Student: This site on the toxin CcdB from Henriciella sets an acidic loop beside a patch of hydrophobic side chains. What problem does that pose for a nanobody?

Tutor: It must cover the oily surface without stranding charged groups away from water or a partner. All the structures and binding effects we discuss come from computation, not measurement.

Student: The target sequence is: MDERFAVHEISDDPEQLIVLLQYPRVDTGPAVLVAPLLADKILRPIPPVTIDVVVRDKSFILATHQLSAFPKQLIGRRVGSLIDHEYDIQRALSRLFSGN

The starting nanobody is: QVQLVESGGGLVQAGGSLRLSCAASRRLLSLNAMAWFRQAPGKEREFVAKIEWSDGSTTYGDSVKGRFTISRDKGKNTVYLQMDSLKPEDTAVYYCAARILGSTSTEPDTFHYWGQGTQVTVSS

Structure prediction before any mutation:
């Protein structure tokens, strides 16, 4: 639970994955900032804001520009972490928020 | 696995009407919006209509305003597109889409589930 960039199923659908972009120890109440993992056929890549990742042996695109507040009660089972993509995620967020 | 299944497509003469339906295979509590898109051969996918799932607010593409009506039945996990005053330019494959994250965008890449599409053909 305290690991950065945790990957979760949503409670409604274990096939749909989200990534927690919010640092775990920052408490913002009933919702947390997330971004979706999308199958490669849904989204054209927009580097550096989109990041190619593999989770459970399937390819996804992390769409950081689809950042959303998501209800904590609908966050399902943890299935991994994208901590090994920390640099890429920080670069994406810097592009989105600062233009760098 | 959630699936979206469209129905109601077909061939119709210009000036006619069709009603499309799209049913989700199961209820999604995280559902933010459902929408219709269409794609004619050689063209990019075009936004047609969107309905916000919680409050029923609707948005329409400029080319269909006043002719098409999107509606929903939350109890059946179903969205509808009533298409009136159809024109040959409305000929396309119509796709149902659903979004689970908060957004007001009409861009296709903000939608997370897609149906296989249903063909609508409007003859002169």
């Amino acid at each position: 639970m305290d690991e950065r960039f945790a990957v979760h199923e949503i409670s409604d659908d274990p096939e749909q994955l989200i990534v927690l972009l919010q640092y775990p120890r920052v408490d913002t109440g009933p919702a947390v900032l997330v971004a979706p993992l999308l199958a490669d056929k849904i989204l054209r890549p927009i580097p550096p804001v989109t990041i190619d990742v593999v989770v459970r042996d399937k390819s996804f695109i992390l769409a950081t520009h689809q950042l959303s507040a998501f209800p904590k009660q609908l966050i399902g089972r943890r299935v991994g972490s994208l901590i090994d993509h920390e640099y890429d995620i920080q670069r994406a967020l810097s592009r989105l928020f600062s233009g760098n | 696995q959630v699936q979206l299944v469209e129905s109601g497509g077909g061939l119709v003469q210009a000036g006619g009407s069709l009603r499309l339906s799209c049913a989700a295979s199961r209820r999604l509590l995280s559902l933010n919006a459902m929408a219709w898109f269409r794609q004619a051969p050689g063209k990019e996918r075009e936004f047609v209509a969107k309905i916000e799932w919680s409050d029923g607010s609707t948005t329409y593409g400029d080319s269909v305003k006043g002719r098409f009506t999107i509606s929903r039945d939350k109890g059946k996990n179903t969205v509808y597109l009533q298409m009136d005053s159809l024109k040959p330019e409305d000929t396309a494959v119509y796709y149902c889409a659903a979004r689970i994250l908060g957004s007001t965008s009409t861009e296709p890449d903000t939608f997370h589930y897609w149906g296989q599409g249903t063909q609508v053909t409007v003859s002169s």

Numbering is sequential, without an antibody scheme. How does the nanobody sit?

Tutor: Its CDR1 lies along the target's Asp12, while CDR3 spreads over the hydrophobic strands and reaches the target's Gln66. Every replacement is in the binder, and each design is compared with the baseline, the best so far.

Student: What happens with Leu101 to His and Phe111 to Tyr, in CDR3?

Tutor: Predicted binding is weaker. Leu101 rests against the target's Pro36, Ser68 and Phe70, while Phe111 has no steady contact. Polar histidine may suit that largely oily patch poorly, but the new design has no reliable pose to check.

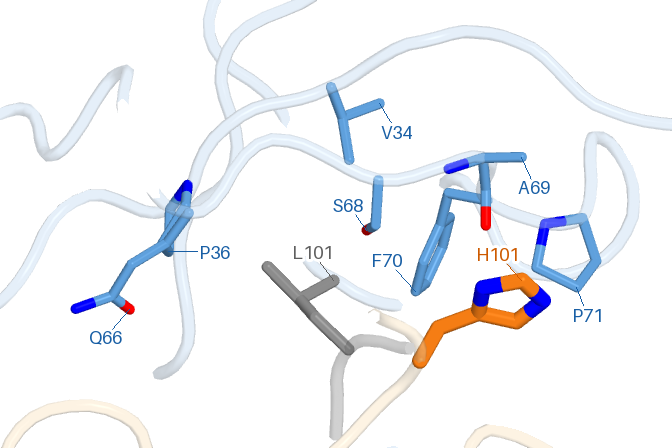
Leu101 to His near the target's Pro36, Ser68 and Phe70, with the old side chain gray, the new one orange and target residues blue. Throughout, dashed lines are the polar contacts of just the one model drawn; the description keeps to bonds found in a majority of the models.

Student: And Ser30 to Asp in CDR1, with Leu101 to Phe?

Tutor: Predicted binding is far weaker, and the placement is uncertain. Ser30 hydrogen bonds to the target's Asp12, which an aspartate could repel. Phenylalanine might also crowd the space Leu101 fills. Either could be responsible.

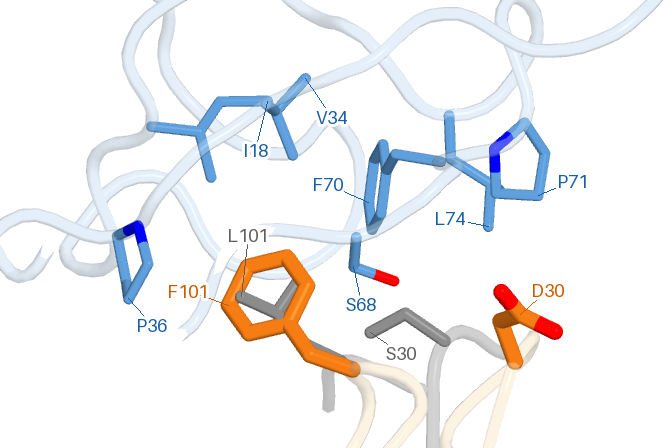
Ser30 to Asp and Leu101 to Phe, with the target's Pro36, Ser68, Phe70 and Leu74.

Student: What about Ile100 to Phe and Thr110 to Ser, both in CDR3?

Tutor: This design has stronger predicted binding and becomes the baseline. Phe100 keeps isoleucine's contacts with the target's Ile10 and Gln16 and extends to Ile18 and Phe70, plausibly burying more hydrophobic surface. Position 110 only grazes the target's Gln66 either way. The contacts point to the ring, though the pair alone cannot establish that.

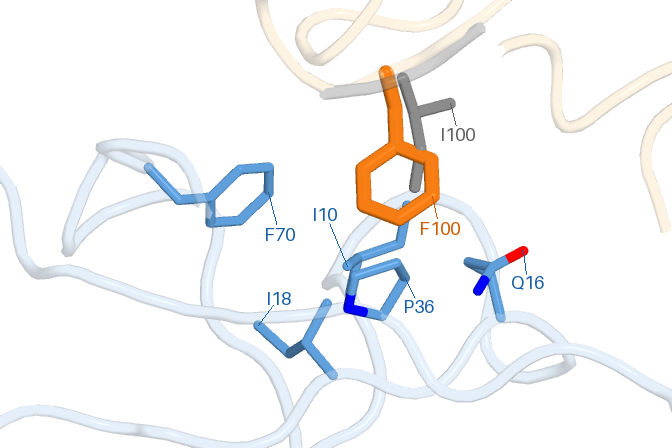
Ile100 to Phe among the target's Ile10, Gln16, Ile18 and Phe70.

Student: Suppose we change Asp109 to Ser and Ser110 to Asp.

Tutor: Binding is predicted to be much weaker. Yet Ser109 still touches the target's Leu43 and keeps the backbone hydrogen bond to Gln66, and Asp110 adds a hydrogen bond to that glutamine. The contacts don't explain the loss.

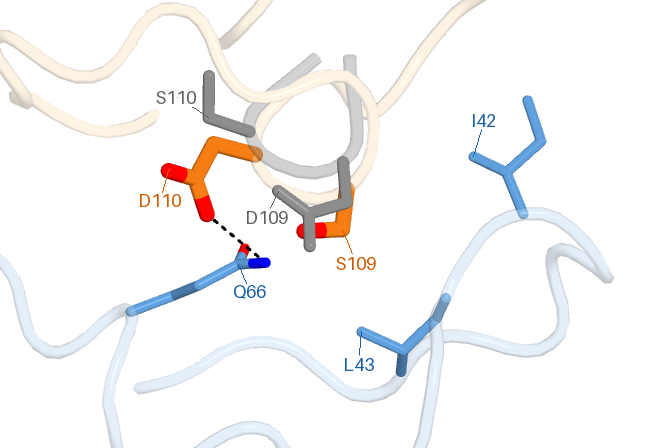
Asp109 to Ser and Ser110 to Asp beside the target's Leu43 and Gln66.

Student: How do Gly102 to Asp and His112 to Leu fare, also in CDR3?

Tutor: Predicted binding weakens sharply, with no dependable pose. In the baseline, His112 lies against the target's Leu38 and hydrogen bonds to Gln66, a bond leucine's side chain cannot make. Gly102 bonds through its backbone to the target's Ser68, and aspartate would add bulk and charge there.

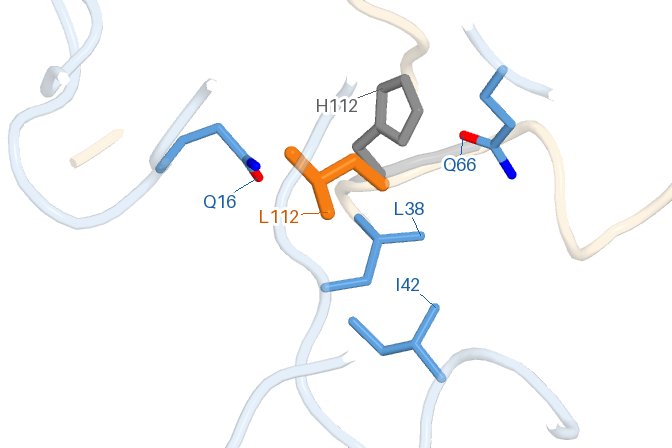
His112 to Leu near the target's Leu38 and Gln66, with the variant laid onto the earlier design's pose.

Student: In CDR1, what about Arg27 to Pro and Leu29 to Asn?

Tutor: Predicted binding is stronger, so both join the baseline. Neither residue at 27 makes a steady contact. Asn29 retains the backbone hydrogen bond to the target's Asp12 but gives up leucine's contact with Leu74. Nothing there accounts for the gain, although proline might stiffen the loop in a useful shape.

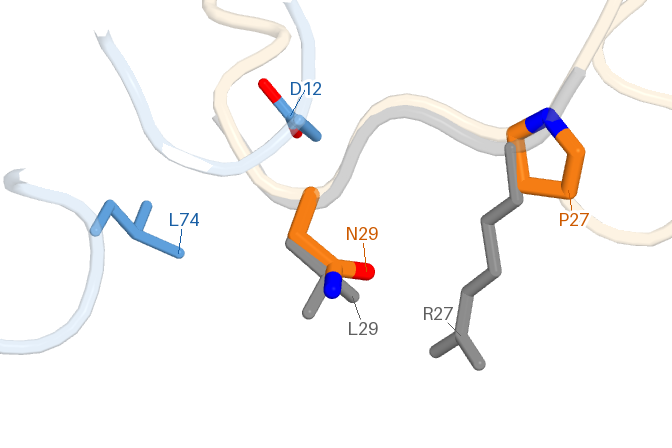
Arg27 to Pro and Leu29 to Asn, with the target's Asp12 and Leu74.

Student: And if we take Asn29 to Leu and Phe100 to Ile?

Tutor: That gives weaker predicted binding. Leu29 regains the target's Leu74, but Ile100 reaches only Ile10 and Gln16, whereas the baseline's ring also covers Ile18, Pro36 and Phe70. That lost coverage is a plausible cause, though both positions change.

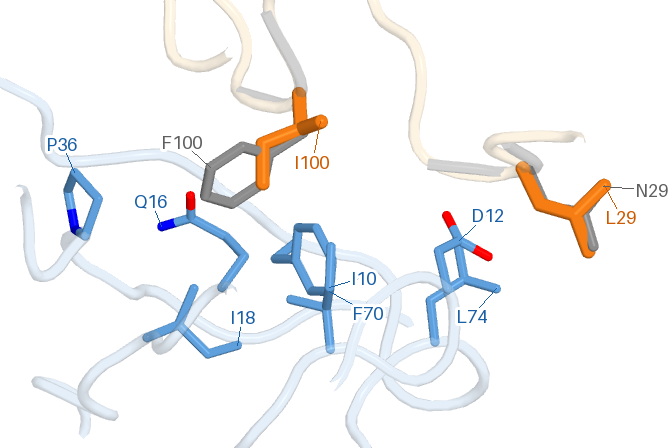
Asn29 to Leu and Phe100 to Ile, with the target's Ile10, Asp12, Ile18, Phe70 and Leu74.

Student: What about Arg26 to Phe in CDR1, with Phe100 to Tyr?

Tutor: The prediction is for far weaker binding, without a trustworthy pose. Arg26 hydrogen bonds to the backbone of the target's Asp12 and forms a salt bridge with Asp13, and phenylalanine's side chain can do neither. Tyr100 could also push a hydroxyl into hydrophobic surroundings.

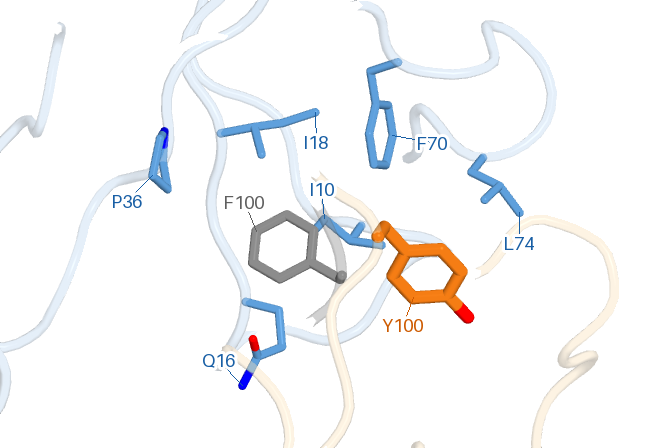
Phe100 to Tyr among the target's Ile10, Ile18, Pro36 and Phe70.

Student: Then Arg26 to Lys and His112 to Glu?

Tutor: Predicted binding is much weaker here too, and the model cannot place the binder confidently. Lysine keeps the charge but lacks arginine's broad, flat hydrogen-bonding group. Glutamate would put a negative charge where histidine meets the target's Leu38 and Gln66. We cannot separate these effects.

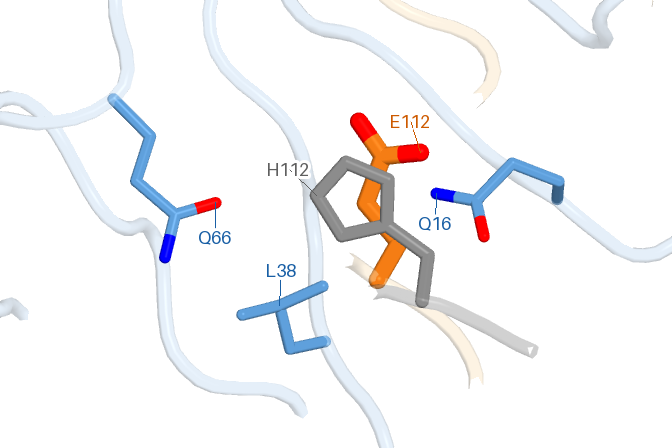
His112 to Glu near the target's Gln16, Leu38 and Gln66.

Student: What does Tyr113 to Gly do, at the end of CDR3?

Tutor: This replacement alone makes predicted binding far weaker and leaves no convincing pose. Tyrosine both leans on the target's Asp13 and hydrogen bonds to it. Glycine removes that side chain entirely and may loosen the loop as well.

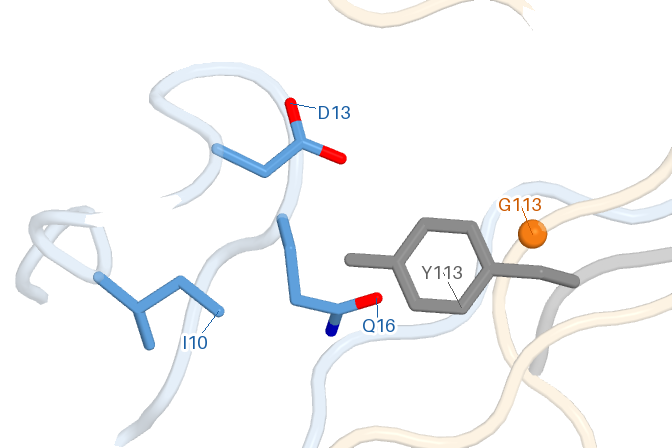
Tyr113 to Gly beside the target's Ile10, Asp13 and Gln16.

Student: And Ser110 to Thr?

Tutor: Predicted binding is essentially unchanged, so Ser110 stays. Both side chains just brush the target's Gln66. This suggests that Phe100 supplied the gain when it arrived together with Ser110.

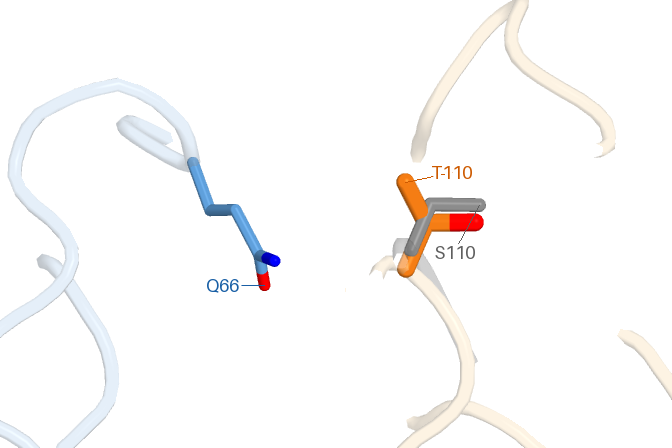
Ser110 to Thr beside the target's Gln66.

Student: How about Leu28 to Phe, in CDR1?

Tutor: It strengthens predicted binding and enters the baseline. Both residues lie against the target's Asp12, and Arg26 actually loses its salt bridge to Asp13. The broader ring may fit more snugly or support the loop, but no new partner explains the gain.

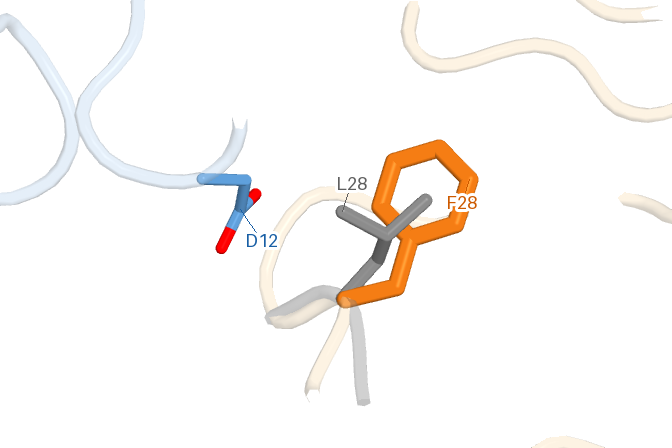
Leu28 to Phe beside the target's Asp12.

Student: What happens with Ser30 to Arg?

Tutor: Predicted binding becomes far weaker. Arg30 keeps the backbone hydrogen bond to the target's Asp12 but loses serine's side-chain bond, and touches Leu74 instead of Phe70. The binder's Phe100 also loses the target's Pro36. Despite the opposite charges, no salt bridge forms, so a small, well-placed hydroxyl seems to matter more.

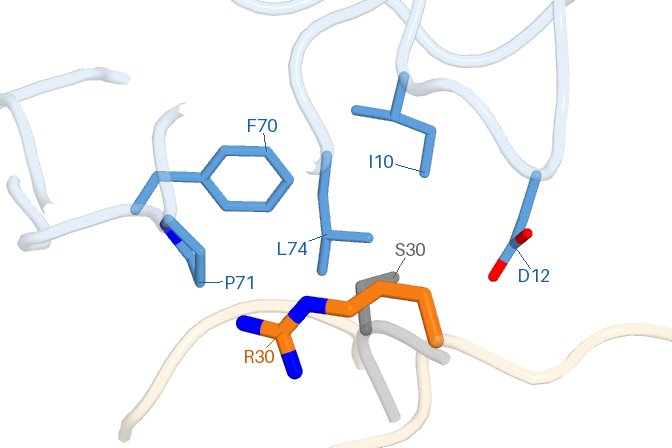
Ser30 to Arg near the target's Asp12, Phe70 and Leu74.

Student: And Phe28 to Ile with Gly102 to Pro?

Tutor: Much weaker binding is predicted. Ile28 has no steady contact where the ring met the target's Asp12, and the binder's Phe100 again loses the target's Pro36. Pro102, like glycine in this baseline, only skims the target's Ser68, but its rigidity could reshape CDR3. Both replacements may contribute.

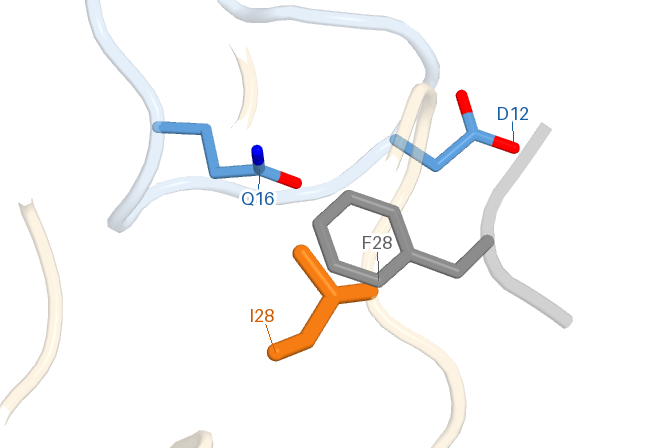
Phe28 to Ile near the target's Asp12 and Gln16.

Student: What about Ser30 to His and Gly102 to Leu?

Tutor: Predicted binding is weaker. His30 touches the target's Ile10 and Phe70 but loses both the backbone and side-chain hydrogen bonds to Asp12. Leu102 makes a backbone bond to the target's Ser68, which apparently does not compensate.

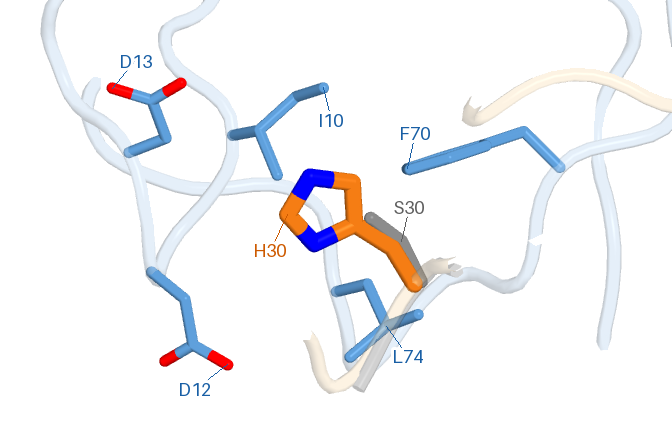
Ser30 to His near the target's Ile10, Asp12 and Phe70.

Student: And Ser30 to Phe with Tyr113 to Phe?

Tutor: This pair is far weaker in predicted binding, with no well-defined pose. Each replacement removes a hydroxyl from a residue that hydrogen bonds to the acidic loop, Ser30 to the target's Asp12 and Tyr113 to its Asp13. Those carboxylates may be left without partners, and a ring at 30 may be too bulky.

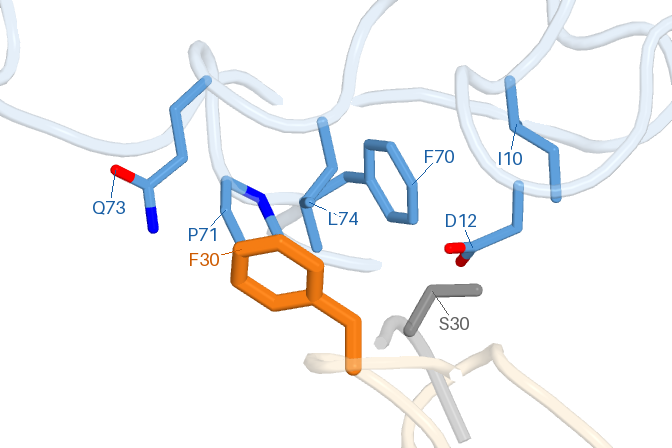
Ser30 to Phe near the target's Asp12, Phe70 and Leu74, with the variant laid onto the earlier design's pose.

Student: Which design is best overall?

Tutor: The one carrying Arg27 to Pro, Leu28 to Phe, Leu29 to Asn, Ile100 to Phe and Thr110 to Ser. Its predicted binding is far stronger than the start's, with moderate confidence in the interface.

Its sequence is: QVQLVESGGGLVQAGGSLRLSCAASRPFNSLNAMAWFRQAPGKEREFVAKIEWSDGSTTYGDSVKGRFTISRDKGKNTVYLQMDSLKPEDTAVYYCAARFLGSTSTEPDSFHYWGQGTQVTVSS

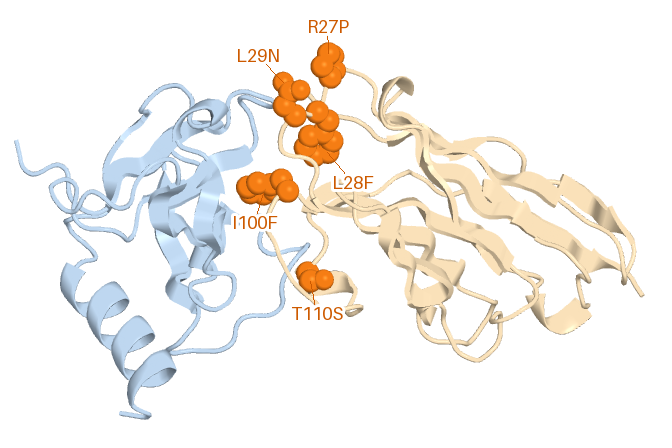
The final complex, with the target pale blue, the binder pale orange and side chains that differ from the start as orange spheres.

Student: So what does this target want from a binder?

Tutor: The predictions favor hydrogen-bond donors at the acidic loop and hydrophobic cover over the strands. The target's Asp12 is held by the binder's small Ser30, Arg26 and the backbone at 29 and 30, with Phe28 alongside, while its Asp13 pairs with Tyr113. The binder's Phe100 spans the target's Ile10, Ile18, Pro36 and Phe70, with Leu101 beside it. At the target's Gln66, the binder's His112 and the backbone of Asp109 supply hydrogen bonds, while position 110 accepts serine or threonine.

The clearest things to avoid are a long side chain like arginine at 30 and stripping the side chain from 113. The predictions also lean against shrinking the rings at 28 and 100, moving the aspartate from 109 to 110, and replacing Arg26, Leu101, Gly102 or His112, though that evidence comes from paired replacements.